User: The target is a cupin domain protein from Peptococcaceae: MIRLIRYIDDIPPAIKSEARTSRLVLSGSDVRCTVLVTDLGANGGRNSLHGHTVDEIIHIVTGKGYAKVGNETVNIKDGSVLYVKANVIHQQVNEASEPMRMFCVFVPSLSDSELATIFTTHHENEGGNK

The starting antibody Fv, numbered sequentially along each chain, is: VH: QVQLVQSGAEVKKPGSSVKVSCKASGYTFFISAHHWVRQAPGQGLEWMGVIIPLQIYIDYNQRFKGRVTITADESTSTAYMELSSLRSEDTAVYYCARGDLKRDIIDYWGQGTLVTVSS VL: DIVMTQTPLSLSVTPGQPASISCRSSRSIQLYFGFTLLHWYLQKPGQSPQLLIYKVSNRFIGVPDRFSGSGSGTDFTLKISRVEAEDVGVYYCSQEYLLQVTFGQGTKLEIK

Computed backbone of the complex, before any changes:
Amino acid sequence: MIRLIRYIDDIPPAIKSEARTSRLVLSGSDVRCTVLVTDLGANGGRNSLHGHTVDEIIHIVTGKGYAKVGNETVNIKDGSVLYVKANVIHQQVNEASEPMRMFCVFVPSLSDSELATIFTTHHENEGGNK
Amino acid sequence: QVQLVQSGAEVKKPGSSVKVSCKASGYTFFISAHHWVRQAPGQGLEWMGVIIPLQIYIDYNQRFKGRVTITADESTSTAYMELSSLRSEDTAVYYCARGDLKRDIIDYWGQGTLVTVSS
Amino acid sequence: DIVMTQTPLSLSVTPGQPASISCRSSRSIQLYFGFTLLHWYLQKPGQSPQLLIYKVSNRFIGVPDRFSGSGSGTDFTLKISRVEAEDVGVYYCSQEYLLQVTFGQGTKLEIK
């Protein structure tokens, strides 16, 4: 049986700015996880510091920079995999001259309220920082 | 035994400020949303804003932006709403309410705090 | 700006008879993350609002099964199959969109 295959770049962004573009790849009440693809802009593009009530696995597809996870700061680059436990405040920062692509899996699925927080422009504190 | 206990009624003069507290117990304050809603006498419910400590998120109803400040003190599990430059039309009962982020609901409300603005 | 419109704004019901309250949103929004955060509250005289129905059709704990919710798109309905004296109060629908909350005007239910 052939699975449906999608190209990430064909998925319309749920949010798009200079600092961050996020695409909702997999969601719904009948799936066990939420999948996002987030691109952080070059030269300081970043997520806000934030947390969520579920675990997150983050694969750095391309990029170079650092992540804050709780009280720790770690370097991240192409191929890095982060595991962020529920309720832990975290942030990723792209220091590369090219966009950082993050493939993000939330387990279990995010609620609609938490998804809304991720996709609202009211949470864009970084405003394209350099 | 979720409880939201608000501070007592206040009588204020126009132009002053009021700060209402909401002490939470029976649930984890940090991972919850903390909403504020008011109700003028004989009127419906009007959402004022929310603070979500876990998400480092605060937002307000645009009608109150500039006059309302919502804060949280995690060490005491207490949310606060401050409304400044009070007018007579701000006379209302002010409620806090808990949002459960996992279930997408606002499920428990405080007892309400009457704020009367009169000269 | 989402406006929630309730109809009727007031109704008088003979005990034991059904009641129906409509809530309409000003627009249908299909979001990548869902939009069915439509809830119903009852505010009994002199009390704080209490949650009855969440996410269109789910009864909150302790809510009698004579209360039911339904709807989709822009149109939502709360039904009381058999009104009791304790059901007196003002009913509010609400919608949450991007963490912004909007209430309907309220529907006052009275016993006649």

Reply: Every structure and binding outcome here is a computational prediction, not a measurement.

User: What do the heavy-chain mutations H:F30W and H:I56L do?

Reply: The design is predicted to bind far more weakly and is dropped. In the parent, H:Phe30 (CDR-H1) and H:Ile56 (CDR-H2) both touch the target's Ile89, and H:Ile56 also meets Leu49. No reliable pose emerges afterwards, so the cause is unclear.

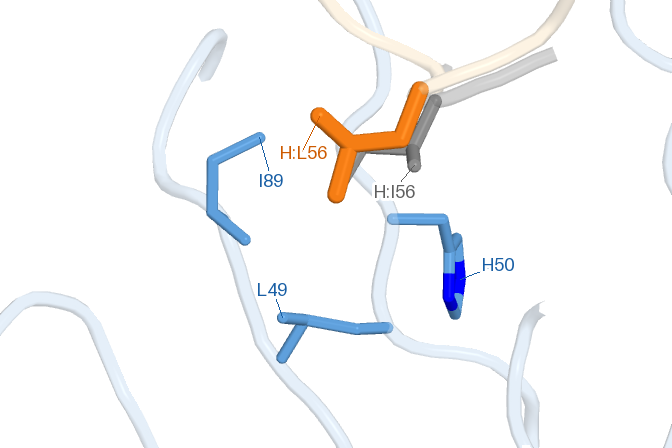
H:I56L near Leu49, His50 and Ile89, with the old side chain gray, the new orange and target residues blue. Throughout, dashed lines are the polar contacts of just the one model drawn; the text goes by what most predictions agree on, which may be fewer bonds.

User: And H:Q55S with the light chain's L:Y32F?

Reply: Predicted binding is improved, making this the parent. H:Ser55 still touches Thr117, though without glutamine's hydrogen bond. In CDR-L1, L:Phe32 keeps Leu24 and adds Leu115, Ala116 and Phe119, a nonpolar patch that plausibly suits a ring without a hydroxyl. Either mutation could be responsible.

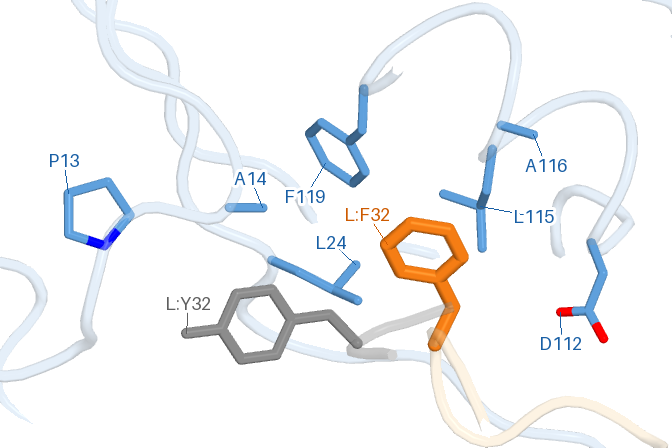
L:Y32F beside Leu24, Leu115, Ala116 and Phe119.

User: What about H:L54T and L:F35Q?

Reply: The predicted effect is strongly negative. The parent's H:Leu54 makes a backbone hydrogen bond with Gly51 and nestles against His52, Thr53 and Asn87, while L:Phe35 touches Ser29. The design has no dependable pose to explain the loss.

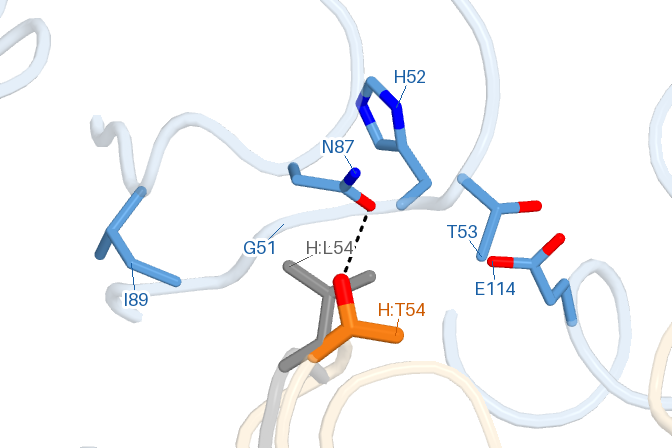
H:L54T with Gly51, His52, Thr53 and Asn87.

User: H:D59N with L:L31T?

Reply: This pair is predicted to stabilize the complex and is carried forward. L:Leu31 only grazes Asp112, whereas threonine sits against it and forms a hydrogen bond, as suits a hydroxyl facing a carboxylate. H:59 has no persistent contact before or after, but removing its charge might also help.

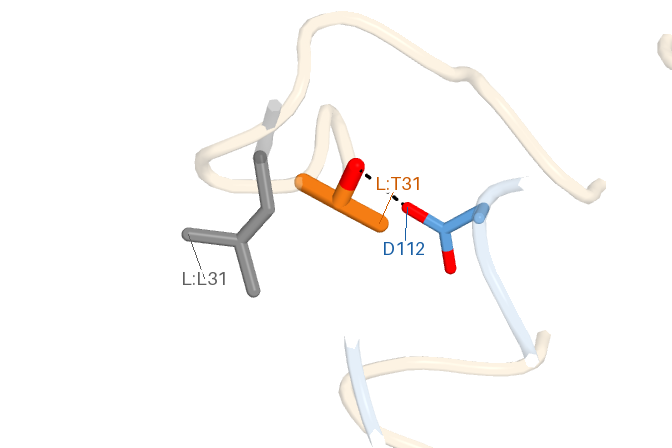
L:L31T next to Asp112.

User: How do H:L54Y and L:L98H fare?

Reply: Predicted binding is greatly reduced. H:Tyr54 hydrogen bonds to Glu114 but gives up the Gly51 backbone bond, Thr53 and Asn87. H:Ile56 also loses Leu49, His50 and Ile89, suggesting that the larger ring displaces CDR-H2. In CDR-L3, L:His98 leaves Thr120 and bonds to Asp112.

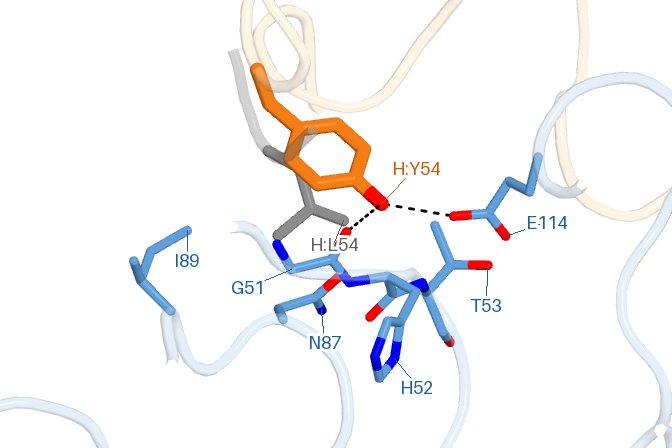
H:L54Y among Gly51, His52, Thr53, Asn87 and Glu114.

User: What if H:L54T is paired with L:E96L?

Reply: The design is predicted to bind more weakly. H:Thr54 keeps the Gly51 backbone bond but loses leucine's packing, probably because it is shorter. L:Leu96 removes a negative charge near Asp112, but also the hydrogen bond to Ser113.

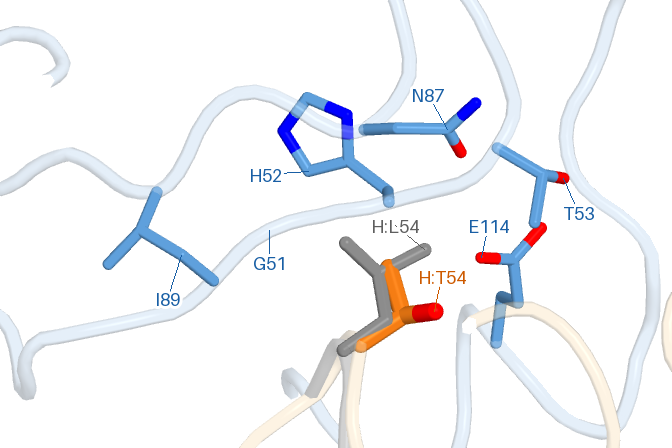
H:L54T near Gly51, His52, Thr53 and Asn87.

User: And H:Y57K with L:F33V?

Reply: Predicted binding is essentially unchanged, so the parent stays. H:Lys57 loses His122 but bonds to the backbone of Thr117 and Thr120. L:Val33 leaves the nonpolar patch for Gly28 and Asp112, while L:Phe32 picks up Phe119. Gains and losses may cancel.

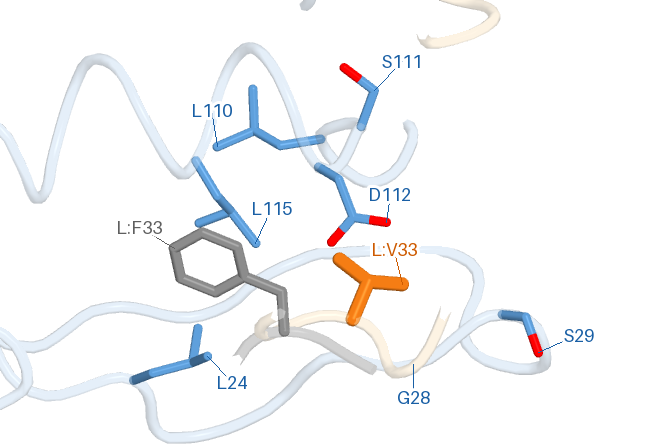
L:F33V with Leu24, Gly28, Asp112 and Leu115.

User: What happens with H:D104Y and L:F32Y?

Reply: They are predicted to destabilize the complex severely. In CDR-H3, H:Asp104 hydrogen bonds to Ser111, Ser113 and the backbone of Asp112 and Ser113. This is the start of a helix, where exposed amides favor a carboxylate. Tyrosine retains only Ser113, and L:Thr31 loses its bond to Asp112. L:Tyr32 rests against Ala14.

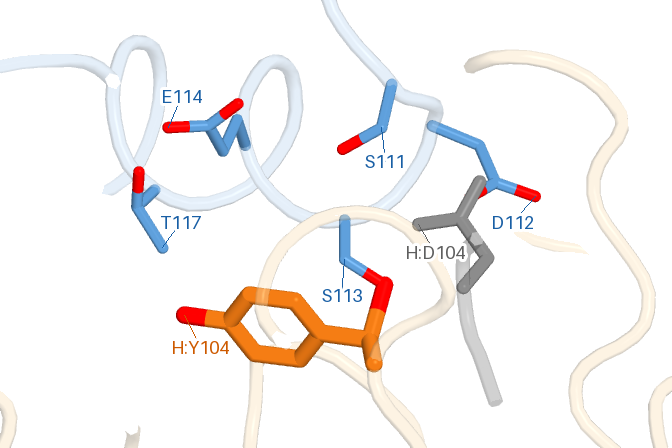
H:D104Y beside Ser111, Asp112 and Ser113.

User: H:L101Y and L:T31I?

Reply: Much weaker binding is predicted. H:Tyr101 in CDR-H3 keeps its backbone bond to Ser111 and its Glu114 contact, but trades Thr53 for Ser113. L:Ile31 lacks a hydroxyl and loses hold of Asp112, which may account for part of the drop.

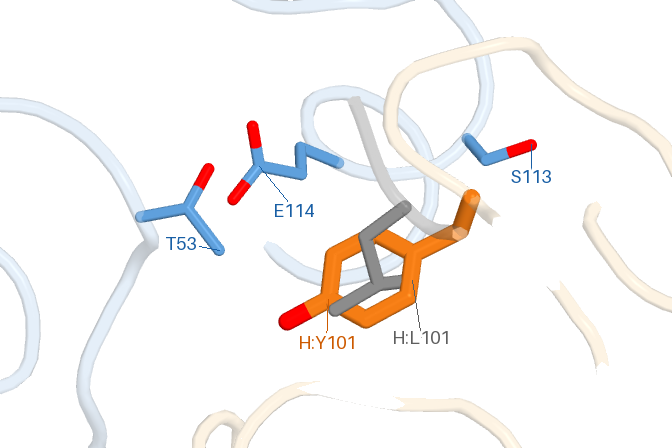
H:L101Y with Thr53, Ser113 and Glu114.

User: What about H:D104T with L:T31E?

Reply: The predicted effect is negative and large. H:Thr104 bonds only to Ser113, covering less of the helix start than aspartate. L:Glu31 no longer holds Asp112, whose like charge probably repels it.

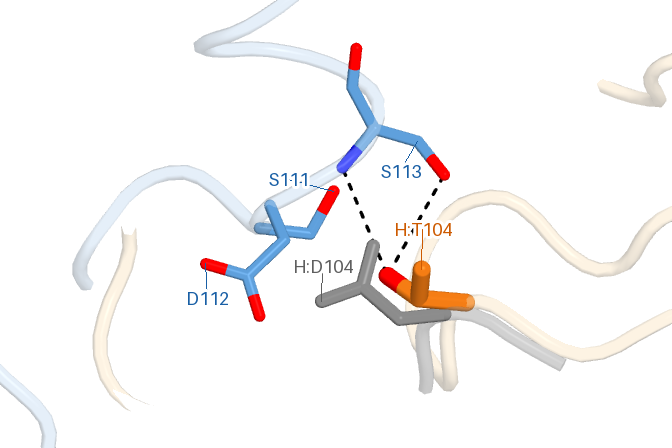
H:D104T facing Ser111, Asp112 and Ser113.

User: And H:S55E with H:Y57K?

Reply: Predicted binding is sharply reduced. Both residues still touch Thr117, but H:Lys57 loses His122 and H:Glu55 brings a negative charge close to Glu114. The pose shifts, and L:Glu96 loses Ser113. Since H:Y57K appears earlier in a neutral design, repulsion from the glutamate is the likelier cause.

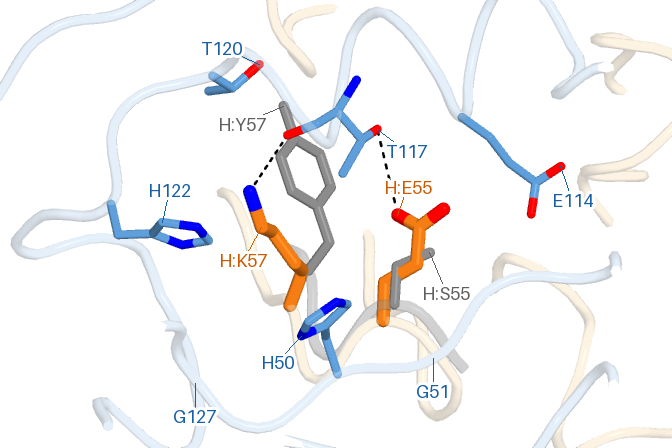
H:S55E and H:Y57K near Glu114, Thr117 and His122.

User: How about H:K102R and H:D104Y?

Reply: This design is predicted to bind far more weakly. In CDR-H3, H:Lys102 lies against Thr53, while arginine here only brushes Thr53, Val54 and Ser111. H:Tyr104 touches Ser111 and Asp112 without any of aspartate's hydrogen bonds, again pointing to the helix start.

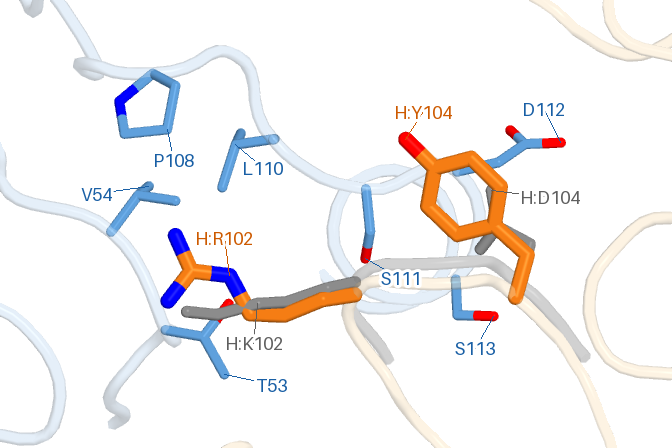
H:K102R and H:D104Y with Thr53, Val54, Ser111, Asp112 and Ser113.

User: L:L98Q with L:L99N?

Reply: The predicted effect is neutral, and the parent is kept. L:Gln98 leaves Thr120 and only skims Ala116. L:Asn99 exchanges leucine's packing on Ala116 and Thr117 for hydrogen bonds to Ser113, apparently an even trade.

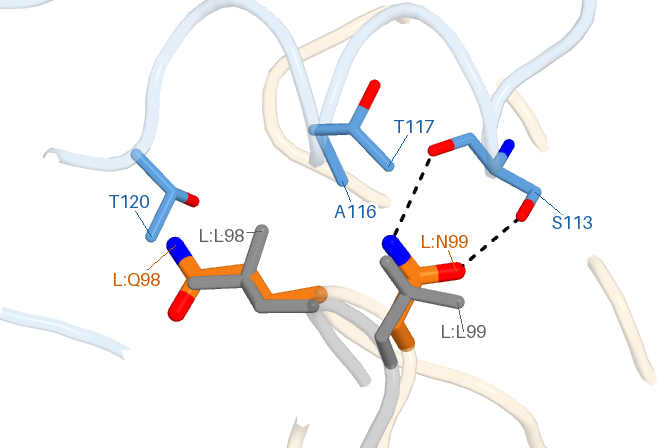
L:L98Q and L:L99N along Ser113, Ala116, Thr117 and Thr120.

User: What do H:I31N and H:K102R do?

Reply: The design is predicted to bind more tightly and becomes the parent. In CDR-H1, H:Asn31 hydrogen bonds to Asn87, which isoleucine merely touches. H:Arg102 moves from Thr53 to Val54, bonds to the Ser109 backbone and forms a salt bridge with Glu114. Those bonds are absent alongside H:Tyr104, so they may depend on H:Asp104. Neither mutation can be credited alone.

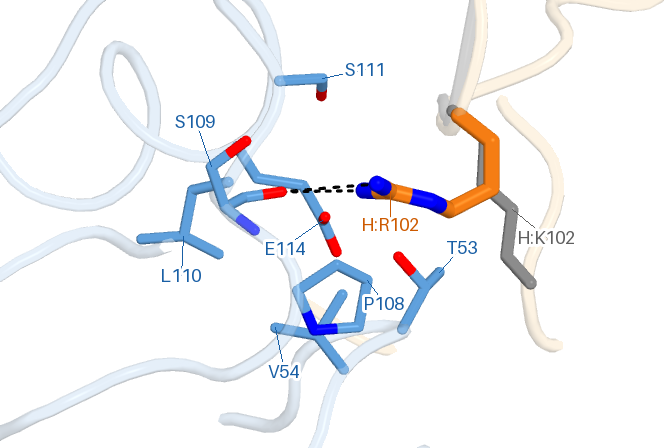
H:K102R with Thr53, Val54, Ser109 and Glu114.

User: And L:L37Y with L:L99W?

Reply: They are predicted to destabilize the complex greatly. Both keep their packing and add hydrogen bonds, L:Tyr37 to Asp112 and L:Trp99 to Thr117 and the Ser113 backbone. However, H:Ser55 loses Thr117 and H:Asp104 packs less against Ser111. The larger rings may crowd the helix, but the contacts do not clearly explain the drop.

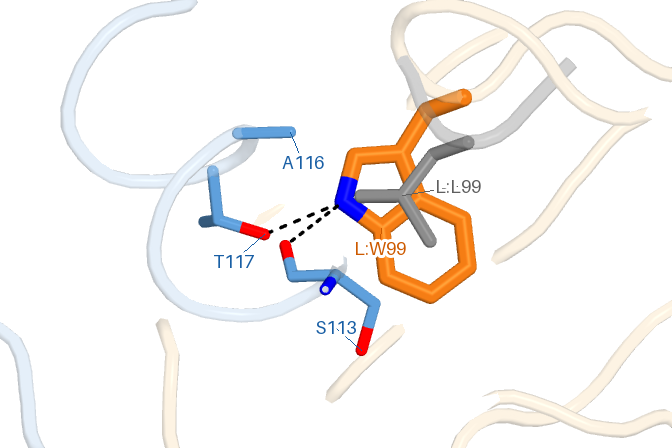
L:L99W beside Ser113, Ala116 and Thr117.

User: Which design is best overall?

Reply: The one carrying H:I31N, H:Q55S, H:D59N, H:K102R, L:L31T and L:Y32F. It has a confidently modelled interface and is predicted to bind far more tightly than the starting antibody.

Its sequence is: VH: QVQLVQSGAEVKKPGSSVKVSCKASGYTFFNSAHHWVRQAPGQGLEWMGVIIPLSIYINYNQRFKGRVTITADESTSTAYMELSSLRSEDTAVYYCARGDLRRDIIDYWGQGTLVTVSS VL: DIVMTQTPLSLSVTPGQPASISCRSSRSIQTFFGFTLLHWYLQKPGQSPQLLIYKVSNRFIGVPDRFSGSGSGTDFTLKISRVEAEDVGVYYCSQEYLLQVTFGQGTKLEIK

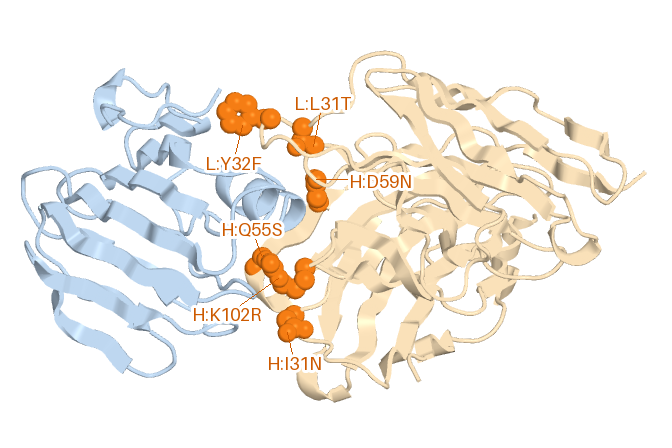
The whole final complex, with the target pale blue, the binder pale orange and changed side chains as orange spheres.

User: What does this target want from a binder?

Reply: Because the mutations come in pairs, individual preferences are inferences. Around the helix start, from Ser111 to Glu114, the predictions favor well-placed polar groups: aspartate at H:104, threonine at L:31 for Asp112, and arginine at H:102 for Glu114.

On the neighboring loops, they favor leucine at H:54 against Gly51 to Thr53, H:Phe30 and H:Ile56 on Ile89, and asparagine at H:31 for Asn87. Phenylalanines at L:32 and L:33 suit the nonpolar patch around Leu24, although L:33, like H:57, L:98 and L:99, shows some tolerance.

The predictions disfavor replacing H:Asp104 or H:Leu54, placing glutamate at L:31 or H:55 near the target's acidic residues, and adding large rings at L:37 and L:99 together, even when they bring extra hydrogen bonds.